Engineer: The target is excinuclease ABC subunit C: MEYVVYILYSQKRSRYYVGQTNNIKKRIERHNKDLVPSTKGGSPWKLIKTLEVTNRSEALKLENKIKKRGAKRYLEDNQFGV

The starting minibinder is: SEIELVLQNAAVAEEQGDEIQATASVDSVLDDLEEEQQQNGQNLQQEIQEYRNIRRRIRRRFRLRRLLQ

Here is the predicted structure of the unmutated complex.
């Protein structure tokens, strides 16, 4: 079983969104159909990055790290390797 | 526990005043649990209700913040 931590961007809201799922295609589709309450009104949401993790606990921990750093800054950090 | 991690993620977003991110972890877990229940025939209703209660409490805190502005 694989989980994915994902980062979306909405130009309409000028906002990043960090989430997790075990089904990335279905989850992004739900965001863009306004079926996810937390992102409703911000569609279209563009997928920027996915990060594979082993299970839900690891996904939640990585989500925490990304939220504390800020999604934009986290993405910049990963362009430099470590 | 996973609940504890969800609460930690919500707390980070709440400190940032970010209502969108405050329920992100809960929405993700609920989506997974509801799909698991439907596909596997397992009764996860008690666990689902627990996360729904967490989401309701988070939303209530943001509603109170708006009223106090």
């Amino acid at each position: 079983m694989e989980y994915v931590v994902y980062i979306l961007y909405s130009q309409k809201r000028s906002r990043y969104y960090v989430g997790q799922t075990n089904n990335i295609k279905k989850r992004i589709e739900r965001h863009n159909k306004d079926l996810v309450p937390s992102t409703k009104g911000g569609s279209p949401w563009k997928l920027i990055k996915t990060l594979e993790v082993t299970n839900r606990s690891e996904a939640l921990k990585l989500e925490n790290k990304i939220k504390k750093r800020g999604a934009k800054r986290y993405l910049e950090d990963n362009q430099f390797g470590v | 526990s996973e609940i504890e991690l969800v609460l930690q993620n919500a707390a980070v977003a709440e400190e940032q005043g970010d209502e969108i991110q405050a329920t992100a972890s809960v929405d993700s877990v609920l989506d997974d649990l509801e799909e698991e229940q439907q596909q596997n025939g397992q009764n996860l209703q008690q666990e689902i209700q627990e996360y729904r209660n967490i989401r309701r409490r988070i939303r209530r805190r943001f509603r109170l913040r708006r009223l106090l502005q």

Analyst: All structures and outcomes here are computed, not measured in experiments.

Engineer: Suppose someone swaps D32Q/E35D into the binder. Is that an upgrade for binding?

Analyst: Yes, a predicted upgrade, and it becomes the incumbent. On binder helix 2, Asp32 only grazes the target, whereas the longer, neutral Gln32 hydrogen-bonds to target Gln20 and Arg56. Binder Asp35 keeps the salt bridge to target Lys26 but loses the packing. The new hydrogen bonds may explain the gain, though neither mutation is isolated.

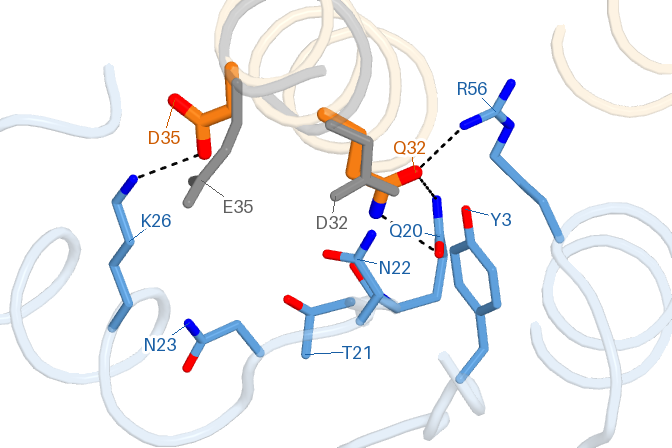
D32Q/E35D, with old side chains gray, new ones orange, and target residues, including Gln20, Lys26 and Arg56, blue. Only one of the repeated predictions is pictured each time, with dashes for its possible hydrogen bonds; the text follows the consensus of the predictions, so the two can differ.

Engineer: In which direction does V29A/Q32E push binding?

Analyst: Downward, by prediction, so the incumbent stays. Binder position 29 makes little contact either way. Glu32 forms a salt bridge with target Arg56 and exchanges target Gln20 for Tyr3 and Asn22. Binder Ser25, Ser28 and Glu36 each lose a polar contact, which may outweigh those gains.

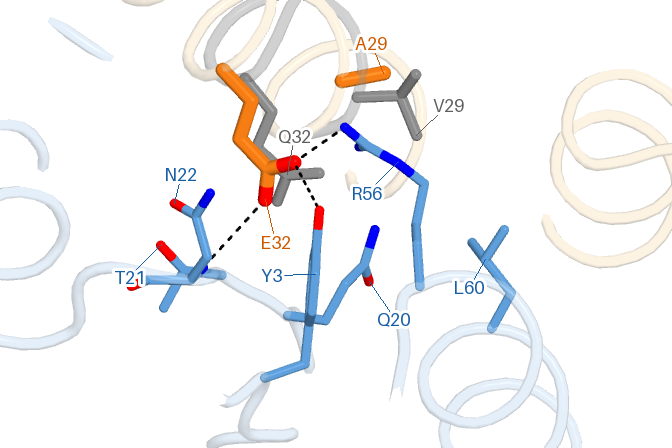
V29A/Q32E with target Tyr3, Gln20, Asn22 and Arg56.

Engineer: What does N9A/D31E/Q32E do to the strength of the complex?

Analyst: It is predicted to weaken it. On binder helix 1, Asn9 hydrogen-bonds to target Leu60 and Asn64, which alanine's methyl group cannot do. Binder Glu31 keeps the salt bridges to target Arg27 and Arg30, and Glu32 adds one to target Arg56, apparently without compensating.

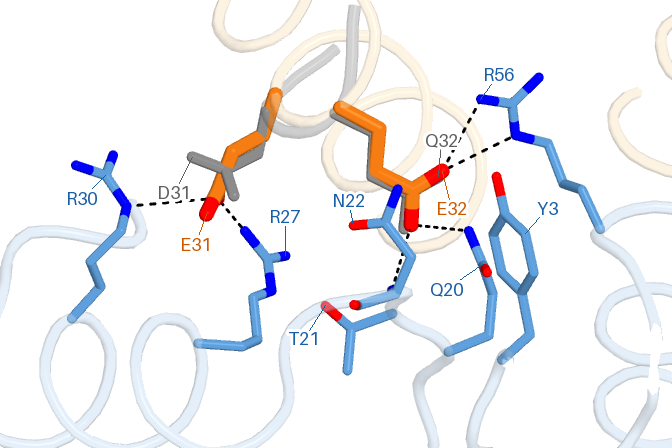
D31E/Q32E with target Gln20, Arg27, Arg30 and Arg56.

Engineer: Tell me plainly whether N9T/A24M/L33D helps or harms binding.

Analyst: It harms predicted binding badly. Binder Thr9 still bonds to target Asn64 but loses asparagine's hold on the target backbone. Met24 extends its packing from target Tyr17 to Ser38, and Asp33 gains a salt bridge to target Arg56. Helix 1 also loses several packing contacts, suggesting a poorer seat.

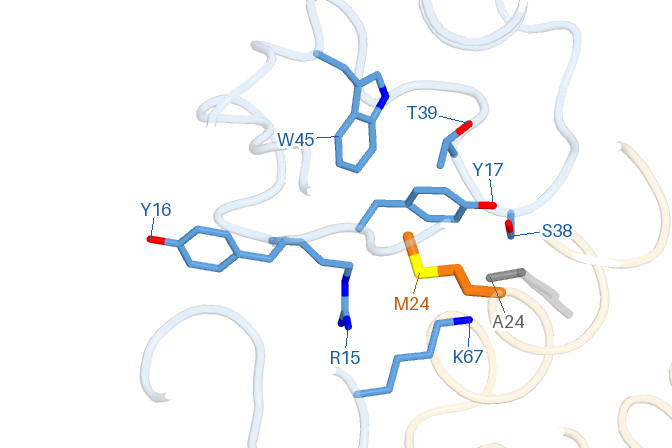
A24M with target Tyr17 and Ser38.

Engineer: Categorise E36D: affinity-enhancing, affinity-reducing or affinity-neutral.

Analyst: Affinity-neutral, as modelled, so it is not kept. Shortening this helix 2 side chain removes its salt bridge to target Arg56, which suggests that the bridge contributes little.

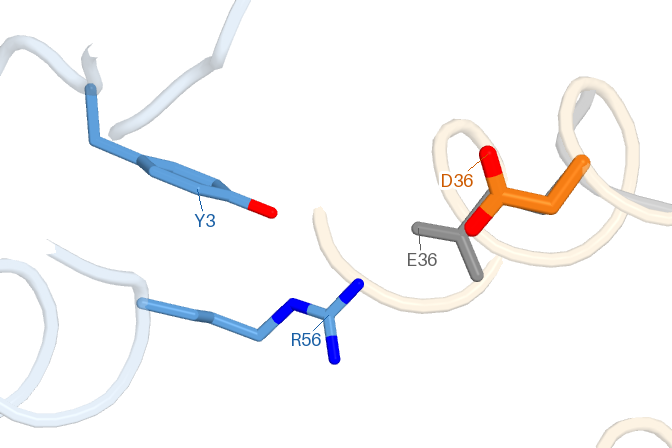
E36D with target Tyr3 and Arg56.

Engineer: Would swapping in L5K be an upgrade?

Analyst: No, the prediction is more of a wash, and Leu5 stays. On binder helix 1, it rests against target Ser57, Leu60 and Lys61. Lysine's long hydrocarbon stem keeps the first two contacts, and a new hydrogen bond to Ser57 may offset losing the third.

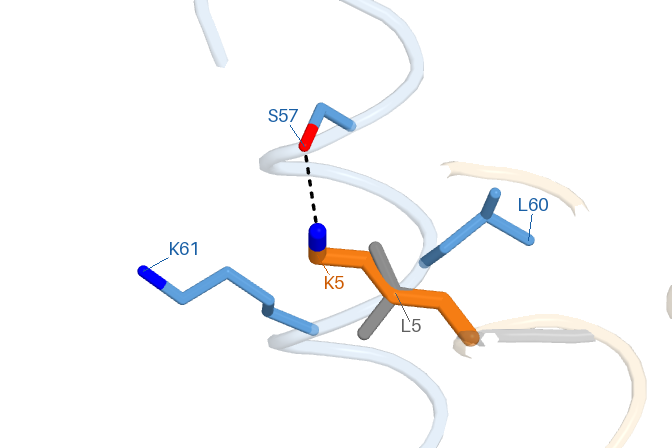
L5K with target Ser57, Leu60 and Lys61.

Engineer: Which way does V12A/I20E push binding?

Analyst: Downward, in the prediction. Binder Val12 lies against target Lys67 and Lys68, which alanine hardly reaches. On helix 2, Ile20 packs against target Arg13 and Tyr17, while Glu20 pairs with Arg13 and touches target Ser38. The new salt bridge seems not to repay the nonpolar packing lost at two sites.

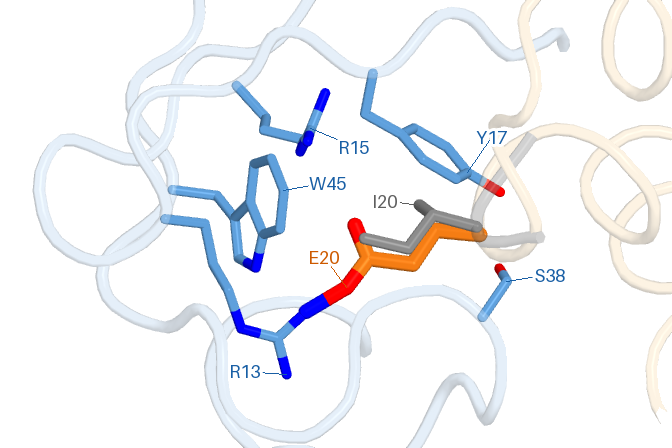
I20E with target Arg13, Tyr17 and Ser38.

Engineer: What does D27I/S28D do to the complex's strength?

Analyst: It weakens the modelled complex. Binder Ile27 cannot make Asp27's hydrogen bonds to target Ser38. Binder Asp28 keeps serine's bond to the backbone of target Gln20 and forms a salt bridge with target Arg27, but it also sits near target Glu63. Both the lost bonds and repulsion between acids could contribute.

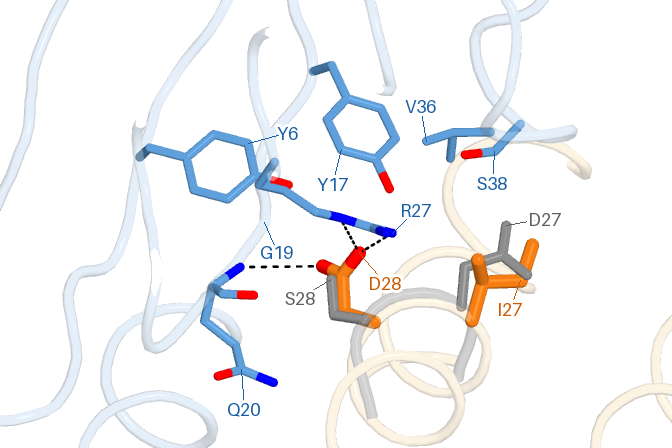
D27I/S28D with target Gln20, Arg27, Val36 and Ser38.

Engineer: Does I20E/V29I help or harm?

Analyst: It is expected to harm binding greatly. Binder Glu20 gives up isoleucine's packing against target Arg13 and Tyr17 and touches only Ser38. The larger Ile29 reaches target Arg56 and Leu60, but binder Ser25 and Asp27 each lose a hydrogen bond, so helix 2 may fit less well overall.

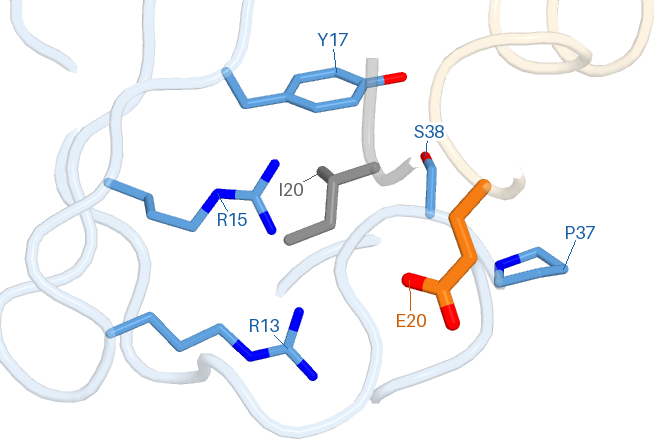
I20E with target Arg13, Tyr17 and Ser38.

Engineer: How would you categorise V12Y/I20H/S25Y for affinity?

Analyst: Strongly affinity-reducing, by prediction. Binder Tyr12 keeps target Lys68 but loses Lys67, and His20 abandons target Arg13 and Tyr17. Binder Ser25 hydrogen-bonds to target Glu63 and Lys67, whereas Tyr25 merely leans on them. The rings may be too bulky here, though this trial cannot apportion blame.

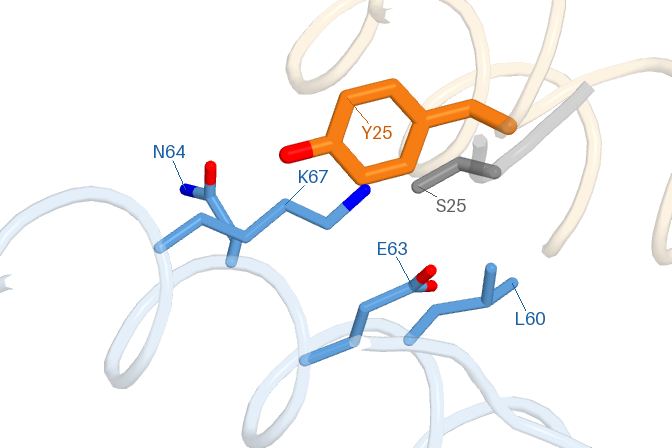
S25Y with target Glu63 and Lys67.

Engineer: Suppose V12T goes in. Is that an upgrade?

Analyst: Yes, a computed upgrade, and it joins D32Q/E35D in the incumbent. Threonine has nearly valine's shape, so it keeps the packing against target Lys67 and Lys68, while its hydroxyl allows a hydrogen bond to target Asn64. That plausibly explains the gain, although other contacts shift too: binder Asn9 trades a bond to target Asn64 for one to Lys67.

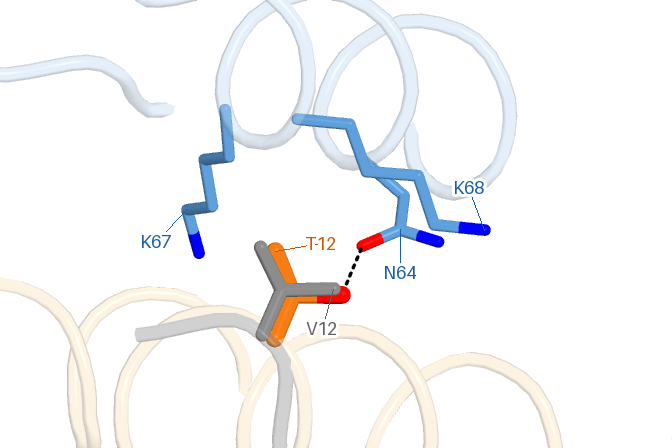
V12T with target Asn64, Lys67 and Lys68.

Engineer: In which direction does L5E/T12V/Q32D move binding?

Analyst: Sharply downward, as predicted. Binder Glu5 keeps leucine's packing and adds a hydrogen bond to target Ser57. However, Val12 loses the bond to target Asn64, and Asp32 loses those to target Gln20 and Arg56, resting against Asn22 instead. Those two reversions probably account for much of the drop.

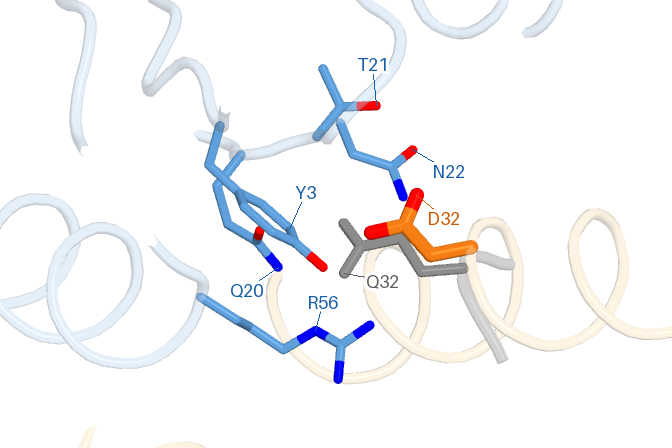
Q32D with target Gln20, Asn22 and Arg56.

Engineer: How does D31L/L67R affect the strength of the complex?

Analyst: It weakens it, according to the prediction. Binder Leu31 replaces aspartate's salt bridges to target Arg27 and Arg30 with packing against both and target Val36. Binder position 67, on helix 3, has no lasting target contact before or after. The lost bridges may matter, but an indirect effect of L67R is also possible.

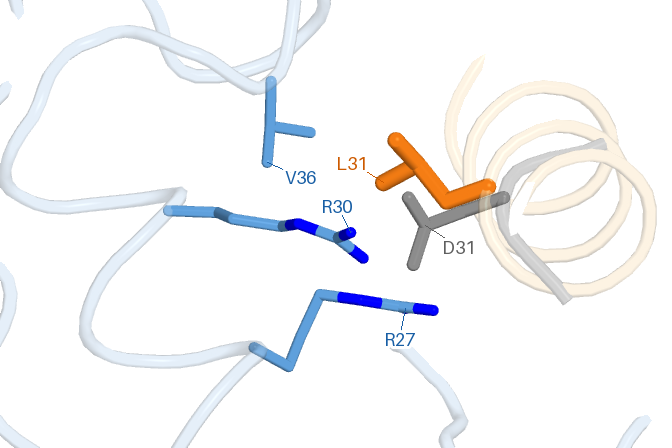
D31L with target Arg27, Arg30 and Val36.

Engineer: Plainly, does Q8K help or harm binding?

Analyst: Neither, really, in the prediction, so the incumbent stands. Glutamine and lysine at this helix 1 position both just brush target Asn64, leaving little to gain or lose.

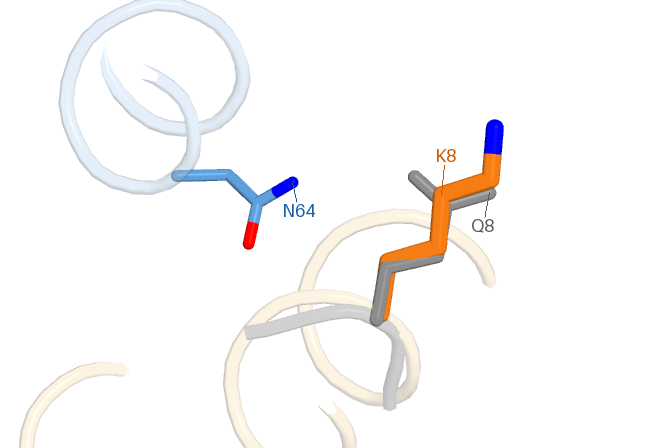
Q8K with target Asn64.

Engineer: Is L7E/S28G/D31L affinity-enhancing, affinity-reducing or affinity-neutral?

Analyst: Affinity-enhancing, as modelled, and all three mutations enter the incumbent. Binder position 7 stays out of steady contact. Gly28 loses serine's contacts with target Gln20 but bonds to target Arg27 through its backbone. Leu31 again trades salt bridges for packing against target Arg27, Arg30 and Val36, and binder Asp27 gains contacts with target Pro37 and Ser38. Since D31L fares worse alongside L67R, context seems to matter. Glycine may let the helix settle closer, but the contacts do not establish that.

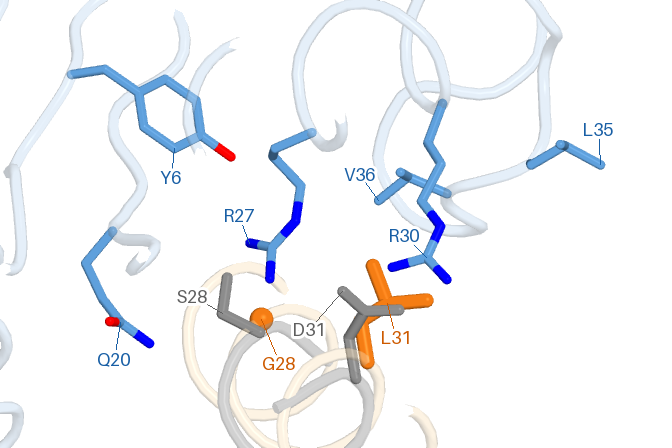
S28G/D31L with target Gln20, Arg27, Arg30 and Val36.

Engineer: Would E2R/N9R/Q21L be an upgrade?

Analyst: No, a large predicted downgrade. In the incumbent, Glu2 pairs with target Arg56, Asn9 hydrogen-bonds to target Leu60, Asn64 and Lys67, and Gln21 bonds to the backbone of target Val18. The variant cannot be placed reliably, so its contacts are unknown. Plausibly, the arginines are repelled by this basic surface, and leucine's side chain cannot replace the amide's hydrogen bond.

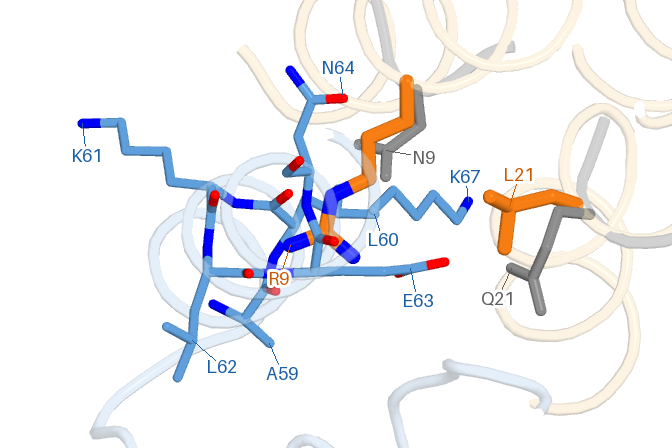
N9R/Q21L laid onto the incumbent's pose, with target Leu60, Glu63, Asn64 and Lys67.

Engineer: Which design is best overall?

Analyst: The one carrying L7E/V12T/S28G/D31L/Q32 and Asp35 changes, in full L7E/V12T/S28G/D31L/D32Q/E35D. It has a confidently modelled interface and is predicted to bind far better than the start: SEIELVEQNAATAEEQGDEIQATASVDGVLLQLEDEQQQNGQNLQQEIQEYRNIRRRIRRRFRLRRLLQ

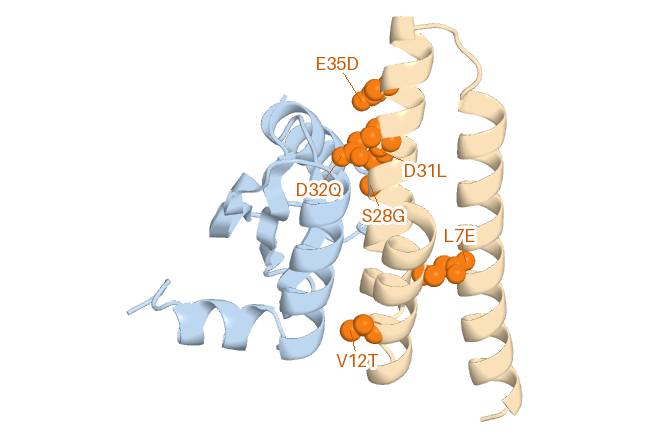
The final complex, with the target pale blue, the binder pale orange and side chains that differ from the start as orange spheres.

Engineer: What does this target want from a binder?

Analyst: On binder helix 1, the predictions favor an acid at position 2 facing target Arg56, and side chains at 5 and 6 that pack against target Leu60. They also favor compact hydrogen-bonding residues, Asn9 and Thr12, beside target Asn64 and Lys67.

On helix 2, they favor nonpolar Ile20 and the amide Gln21 against target Tyr17, small Ser25 bonding to target Glu63 and Lys67, and Asp27 bonding to target Ser38. Further along, they favor Gly28 with Leu31 near target Arg27, a pairing seen only with Glu7, then neutral Gln32 at target Arg56 and an acid at 35 near target Lys26. Binder positions 5, 8 and 36 tolerate the single mutations tried.

Combinations that put acids at binder positions 20, 28 or 32, put rings at 12, 20 and 25, or replace Asn9 are predicted to bind worse. Although this target surface is rich in positive charge, the predictions do not favor adding salt bridges at the expense of existing packing and hydrogen bonds.